Designing a minibinder for ribosome maturation factor RimM

A binder for this site on RimM, a ribosome maturation factor from the Terrabacteria group, faces mixed chemistry. The target's strands expose hydrophobic side chains among lysines and other polar residues, and the adjoining loops add further charges. Covering such a surface strips water from polar and nonpolar groups alike, and the binder has to make up for whatever interactions are lost.

The target sequence is: MSENIDYILIGKIVNTHGIKGEVKVMSETDFKSDRYHKNNKTYIDFNNEKIFVKIISFRSHKGFDLLTFEGLDDINLVEKYKGFSLYSENKKPKDLKKNEYHEVDLIGLEICQNNVIVGVINSIKTYPQCDYLEIKKNDGEMKLVPFLKEFVLDVDIQNKKVTIIEMEGLL

The starting design is a helical minibinder of 83 residues: MSPELKRKIEDVAEALEDIRKIIEIYASSPNDMRLRRLAIKQMREVRRELEKDPELNRLFGGTLEELEKKFEEVEAENARRRQ

Folding the sequences together gives this model.
């Protein structure tokens, strides 16, 4: 029996960018670093056909997400996907034990990125796939970061600091 | 031309091309209200930039007006098709 993989809509390809295969994506998710992760099974819904792709780079550009796909490094390979939606598997990442940290001990901790305090933990959001840190940035904007070792490098309750990776689009 | 103005010209030109493509995709996706909202938002942002800068308005005002007209035509047709 094959397992059913749950996929979620993560964006829509609205244009290409340059000639080297970048696509401009209108994001459908606030969890970009989790959903654009290269280890996720991902597909483009191309005329009701699932075209499986592997995201190999991601960067923000003027309110869009610029993505590239393994093996699709030329505009001629990707321009046909303009207007079609991108889906990613909704898997629960492993690595962090939720029961090692109480929610009350995490709320209010400072978020550090590259040794700079960039916000504070406002709450913990529980989803079937994993827990997320809801971060209130210095400007008041709210962002979600998956509570996983790929994104959360260190939790220091004693010094009231949580270190997250420096990744474009994470915060 | 100043480097700042040159950068703004490039940014507006890119934004207008993006608006054109979004309207084209929206024309084929009449029920995608997110594309509708994105097109409106992007056109408003360009309009705001043109109002701040007479040189940008001279260069791009007609193009933005053409896209706004095209959007209204697409929206009228899409509204009929959403049934």
């Amino acid at each position: 029996m094959s397992e059913n993989i749950d996929y979620i809509l993560i964006g829509k390809i609205v244009n290409t960018h340059g000639i080297k295969g970048e696509v401009k994506v209108m994001s459908e998710t606030d969890f970009k670093s989790d959903r654009y992760h290269k280890n996720n099974k991902t597909y483009i819904d191309f005329n009701n056909e699932k075209i499986f792709v592997k995201i190999i780079s991601f960067r923000s550009h003027k309110g869009f997400d610029l993505l590239t796909f393994e093996g699709l490094d030329d505009i001629n390979l990707v321009e046909k996907y303009k207007g079609f939606s991108l889906y990613s598997e909704n898997k629960k990442p492993k690595d962090l034990k939720k029961n090692e940290y109480h929610e009350v001990d995490l709320i209010g901790l400072e978020i550090c990125q590259n040794n700079v305090i960039v916000g504070v933990i406002n709450s913990i959001k529980t989803y079937p796939q994993c827990d997320y840190l809801e971060i209130k940035k210095n400007d008041g904007e709210m962002k979600l970061v998956p509570f996983l070792k790929e994104f959360v490098l260190d939790v220091d309750i004693q010094n009231k600091k949580v270190t997250i990776i420096e990744m474009e689009g994470l915060l | 031309m100043s480097p700042e103005l040159k950068r703004k010209i490039e940014d507006v030109a890119e934004a207008l091309e993006d608006i054109r493509k979004i309207i084209e995709i929206y024309a084929s996706s009449p029920n995608d209200m997110r594309l509708r909202r994105l097109a409106i938002k992007q056109m408003r942002e360009v309009r705001r930039e043109l109002e701040k800068d007479p040189e940008l308005n001279r260069l791009f005002g007609g193009t933005l007006e053409e896209l706004e007209k095209k959007f209204e035509e697409v929206e009228a047709e899409n509204a009929r098709r959403r049934q």

All structures and binding effects described here are computed, not measured in a laboratory. Each round makes a substitution in the working design, meaning the best design so far, and is judged against it.

What does E14D do? Binder E14, on helix 1, forms salt bridges with target K24 and K62 and a hydrogen bond with target H61. The predicted effect on binding is negative, and the starting design is retained. The variant has no reliably modelled binding position, so its contacts are unknown. Aspartate keeps the charge but is shorter by a methylene group, which suggests that reach matters here.

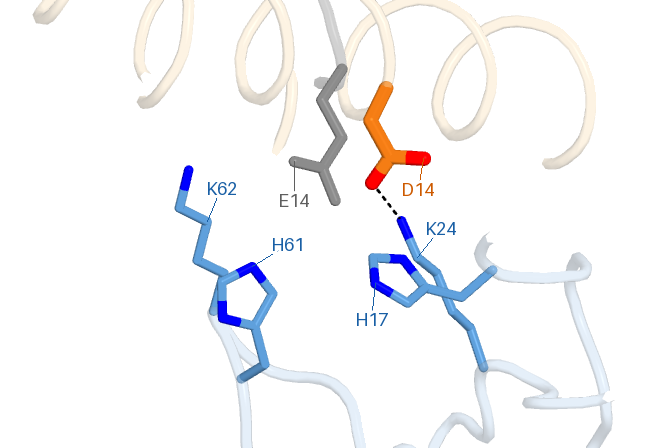
E14D is shown near target H17, K24, H61 and K62, with the old side chain in gray, the new one in orange and target residues in blue. Here and below, any dashes link polar atoms that lie close in one sampled model; the text follows the consensus of the predictions, so the two can differ.

How does the design respond to L35E? Binder L35, on helix 2, rests against target K12 and M26. The variant is expected to be a weaker binder and is set aside. Its placement on the target is uncertain. Although glutamate could in principle pair with the lysine, it probably makes a poor substitute for leucine against the nonpolar methionine.

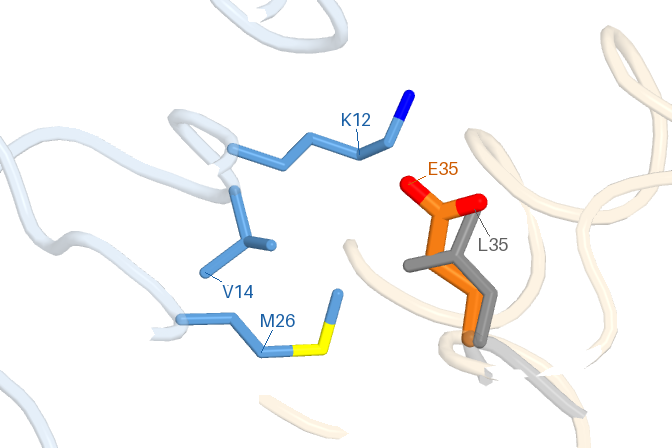
L35E is shown with target K12, V14 and M26, with the variant laid onto the earlier design's pose.

What happens with I22R? In the starting design, this helix 1 isoleucine touches the ring of target F64. The substitution is expected to reduce affinity, so I22 stays. No dependable arrangement of the complex emerges. A likely explanation is that a long, charged arginine is hard to accommodate where a compact hydrocarbon met a hydrophobic surface.

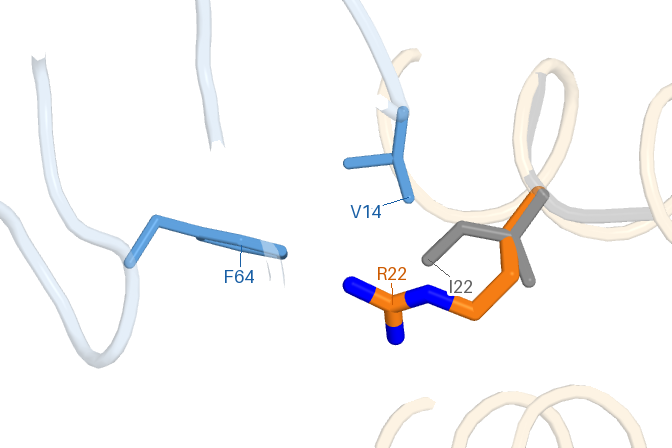
I22R is superimposed on the earlier design's pose, beside target V14 and F64.

What comes of E17S? Binder E17, also on helix 1, only grazes target N15. This variant is expected to be a stronger binder, and it becomes the working design. The new serine forms a hydrogen bond with N15. Its short side chain seems to put a hydroxyl at a suitable distance from the target's amide, turning a marginal contact into a defined one.

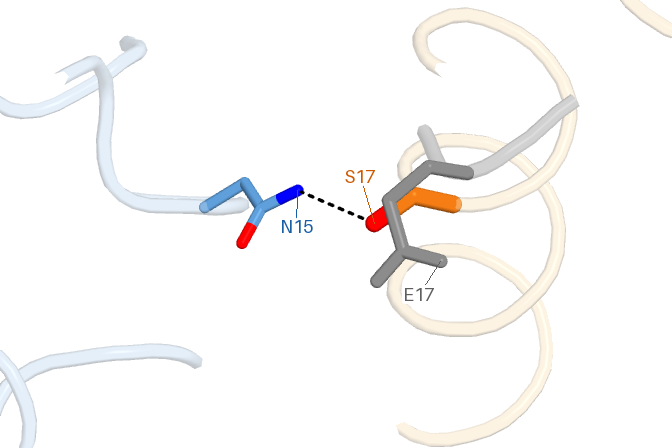
E17S is shown next to target N15.

Does R81K make a difference? Binder R81 lies on helix 3 and has no persistent contact with the target. Predicted affinity is essentially unchanged, and the working design keeps its arginine. The lysine makes no lasting contact either, as might be expected of a conservative exchange away from the interface. Elsewhere, the salt bridge between binder D32 and target K12 disappears, for no reason that the contacts reveal.

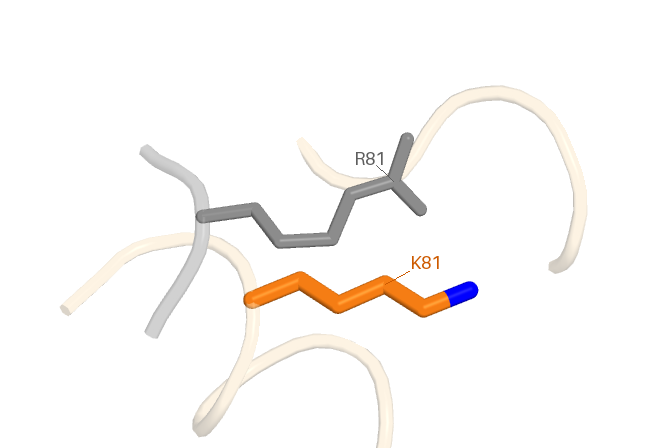
R81K is shown with no target residue close enough to be drawn.

What is the effect of I25S? Binder I25, on helix 1, sits against target V14 and G83. The substitution is expected to reduce affinity greatly and is dropped. The variant cannot be placed with confidence. Because glycine has no side chain, a binder needs some bulk of its own to fill the space over G83 and meet V14, and serine is probably too small and polar for that.

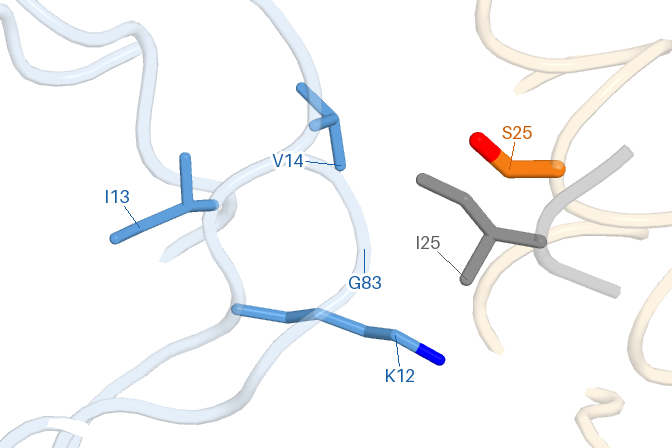
I25S is shown with target K12, I13, V14 and G83.

How does S29Q fare? Binder S29, in the loop after helix 1, makes only glancing contact with target K12. The predicted effect is positive, so Q29 joins S17 in the working design. Glutamine forms hydrogen bonds with K12 and with the backbone of target G83. Its extra length apparently brings a polar group to partners that serine could hardly reach.

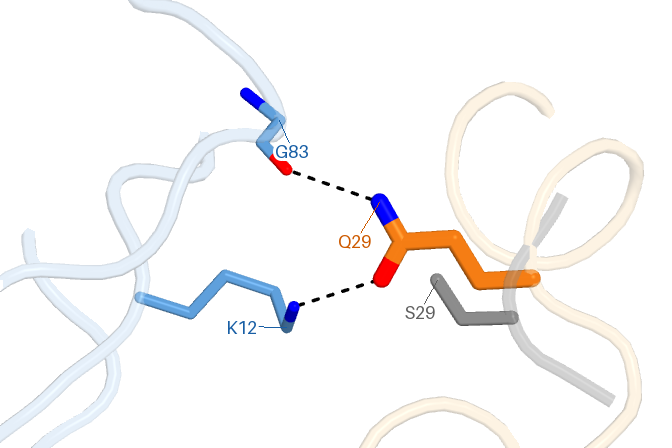
S29Q is shown alongside target K12 and G83.

What follows from L38K? In the working design, L38 on helix 2 lies against target M26 and F64. A weaker binder is expected, and leucine is kept. The lysine still touches these residues and adds a hydrogen bond to the backbone of target G63, while binder D18 and I22 gain contact with F64. These gains do not explain the result. One possibility is that holding a charge beside a hydrophobic patch costs more than the hydrogen bond returns.

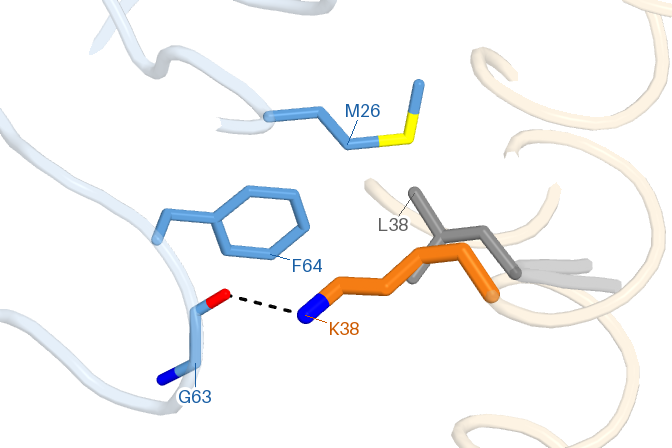
L38K is shown with target M26, G63 and F64.

What does D18N change? Binder D18, on helix 1, forms a hydrogen bond with target N15 and lies against target K24, with which it makes a salt bridge. The predicted effect is strongly negative, so D18 remains. No trustworthy model of the bound variant is obtained. Asparagine is nearly the same size as aspartate but neutral, which points to the charge pairing with K24 as an important contribution.

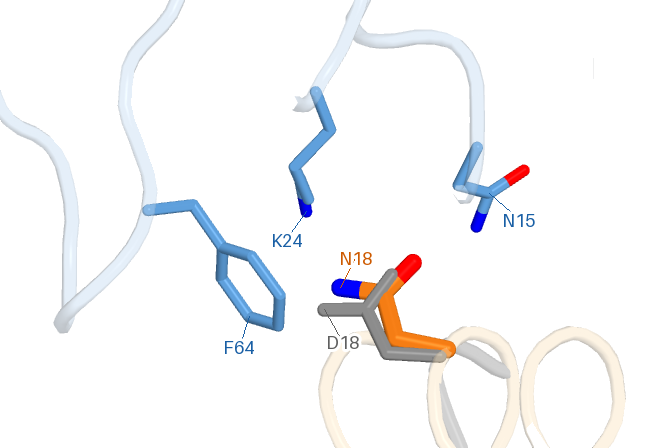
D18N is overlaid on the earlier design's pose, with target N15, K24 and F64.

What about E14M? The binder's glutamate still pairs with target K24 and K62 and forms a hydrogen bond with H61. The variant is expected to be a much weaker binder and is not carried forward. Methionine leans on target H17 and makes none of the former polar contacts, although binder D18 and I22 gain contact with target F64. Nonpolar contact appears to be poor compensation for removing an acid from between the lysines.

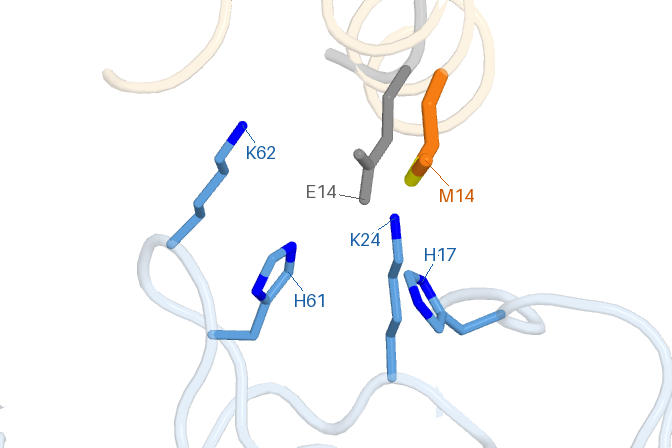
E14M is shown among target H17, K24, H61 and K62.

How does D18Q compare with the working design? It puts a longer, neutral amide in place of the binder aspartate that engages target N15 and K24. This is expected to reduce affinity sharply, and the aspartate is retained. The bound arrangement is again unresolved. With amides of either length faring badly, the ability to form hydrogen bonds seems insufficient here without the negative charge.

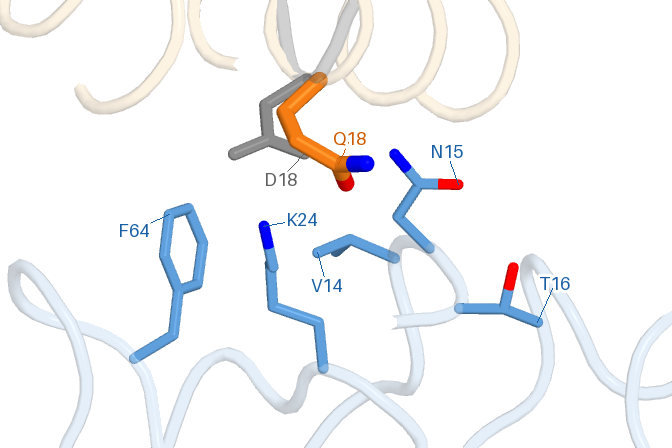
D18Q is laid onto the earlier design's pose, near target V14, N15, T16, K24 and F64.

What results from D32Y? Binder D32, in the loop before helix 2, forms a salt bridge with target K12. Its replacement has a negative predicted effect and is discarded. Tyrosine spreads over target K12, M26 and E28 and forms a hydrogen bond with E28, but the salt bridge is gone and binder L35 loses contact with K12. The broader footprint probably fails to repay the lost charge pair and the disturbance to a neighbour.

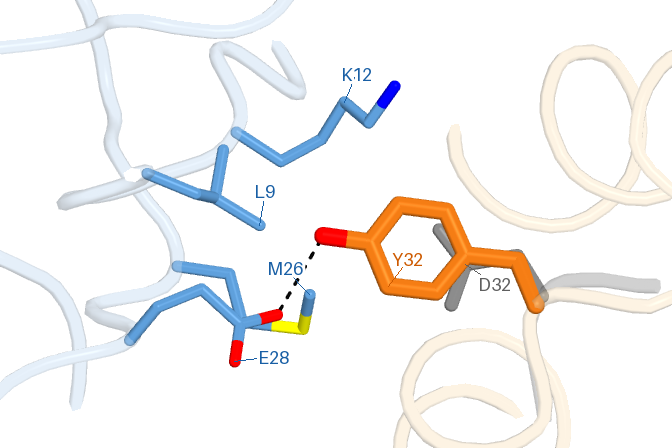
D32Y is shown with target L9, K12, M26 and E28.

Where does Q42A lead? In the working design, Q42 on helix 2 touches target F64. The alanine variant is expected to be a weaker binder, so glutamine stays. Alanine has no steady contact with the target. This suggests that glutamine, though polar, supplies useful surface against the aromatic ring that a methyl group is too short to provide.

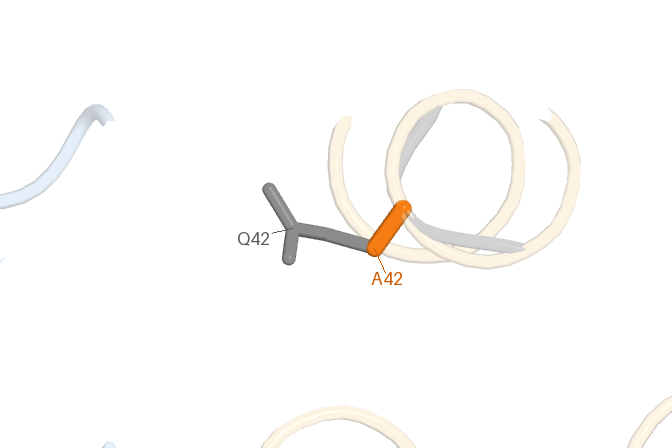
Q42A is shown with the old binder laid onto the new pose and no target residue near enough to be drawn.

What does E14D do now that the binder carries S17 and Q29? Before the substitution, E14 engages target K24, H61 and K62, as it did at the start. The predicted effect is again negative, and E14 is kept. This time the contacts can be read: aspartate holds the salt bridge with K24 but loses K62 and H61. That supports the inference about reach, and the surviving charge pair may explain why aspartate costs less than methionine.

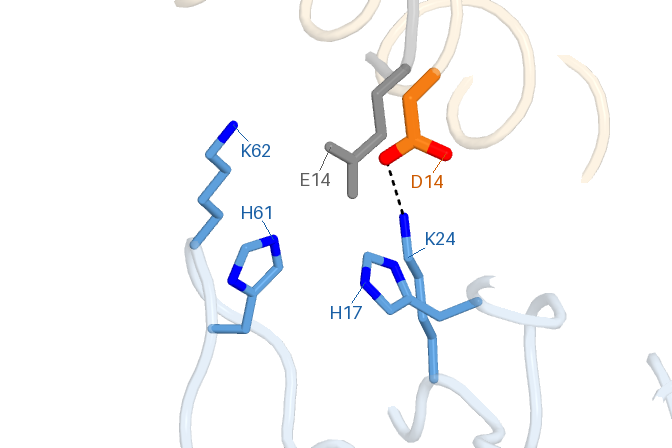
E14D is shown in the updated binder, with target H17, K24, H61 and K62.

How is binding affected by L35R? The binder's leucine contacts target K12 and M26. Arginine is expected to reduce affinity by a large margin and is not adopted. The variant finds no convincing position on the target. Since both charges have now fared worse than leucine, the position probably needs nonpolar character. Repulsion from K12 may add to the penalty for arginine, though glutamate was tried in an earlier design.

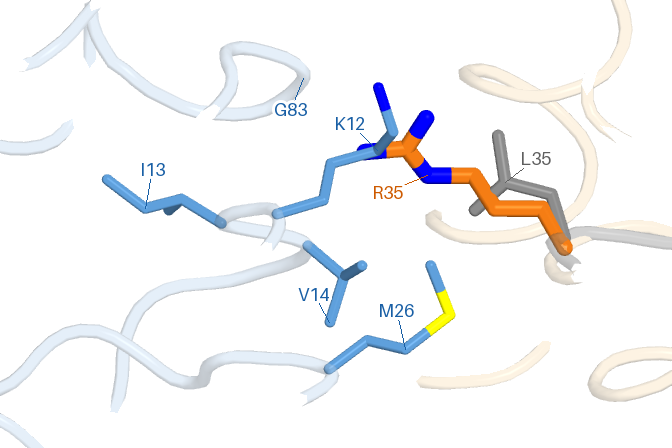
L35R is superimposed on the earlier design's pose, with target K12, I13, V14, M26 and G83.

What does L38Y bring? It places an aromatic ring where the binder's leucine meets target M26 and F64. The predicted effect is negative, leaving the working design as it is. Tyrosine touches the same residues, while binder D11 gains packing against target K62, and binder D18 and I22 against F64. The contacts alone do not account for the outcome. Like lysine, tyrosine is longer than leucine and has a polar tip, so it may suit this patch less well.

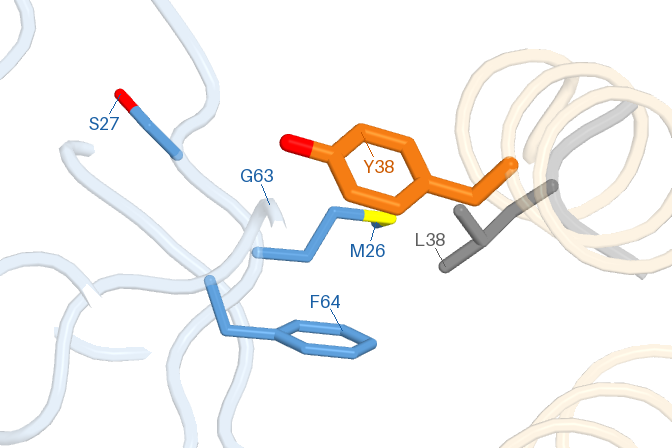
L38Y is shown beside target M26, S27, G63 and F64.

What happens with K21S? Binder K21, on helix 1, lies against target N15, with its positive charge close to that of target K82. The substitution is expected to enhance affinity greatly, and it enters the working design. Serine keeps the contact with N15 and forms a hydrogen bond with the backbone of target V14. The hydrogen bond from binder S17 to N15, seen when that serine was introduced, is also regained. Relief of charge repulsion and a closer polar fit probably both contribute, but this round cannot separate them.

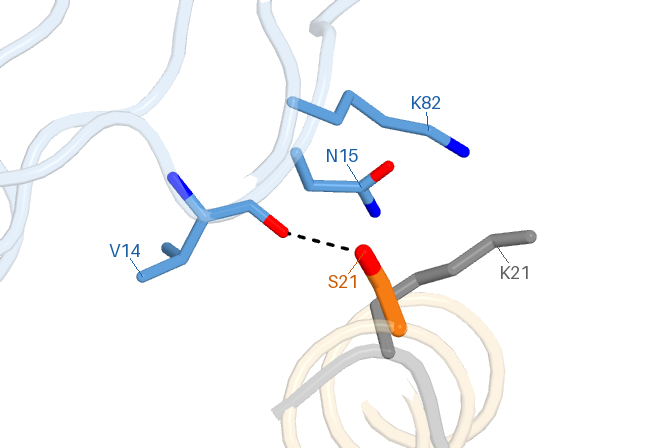
K21S is shown with target V14, N15 and K82.

Which design comes out best overall? It is E17S/K21S/S29Q, which has a confidently modelled interface and is expected to be a much stronger binder than the starting design.

Its sequence is: MSPELKRKIEDVAEALSDIRSIIEIYASQPNDMRLRRLAIKQMREVRRELEKDPELNRLFGGTLEELEKKFEEVEAENARRRQ

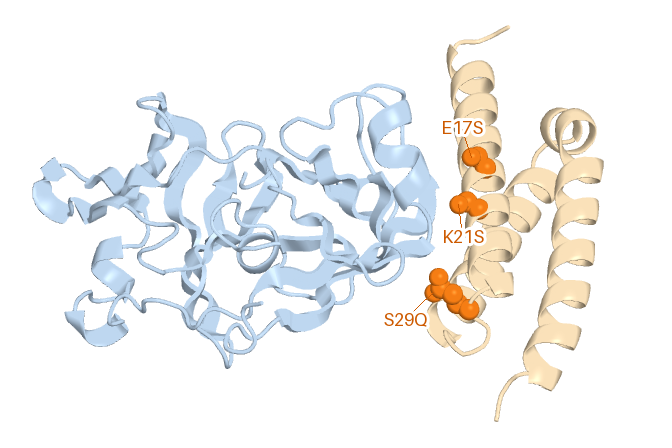
The whole final complex is shown with the target in pale blue, the binder in pale orange and the side chains of E17S/K21S/S29Q as orange spheres.

What does this target want from a binder? The predictions favor acids facing its lysines: a glutamate at binder position 14, long enough to span target K24 and K62, an aspartate at 18 for K24, and an aspartate at 32 for K12. Over target V14, M26, F64 and G83, they favor aliphatic side chains, namely binder I22, I25, L35 and L38, with Q42 also covering F64. Binder D11 and R34 pair with target K62 and E28 respectively, but neither was varied.

The predictions also favor neutral polar side chains sized to the gap, with serines at binder positions 17 and 21 near target N15 and a glutamine at 29 reaching K12 and G83. They disfavor a lysine beside target K82, removal of the acids at binder positions 14, 18 and 32, shorter side chains at 14, 25 and 42, and charges at 22, 35 and 38. Tyrosine at 32 or 38 is disfavored too, even though it brings extra contacts.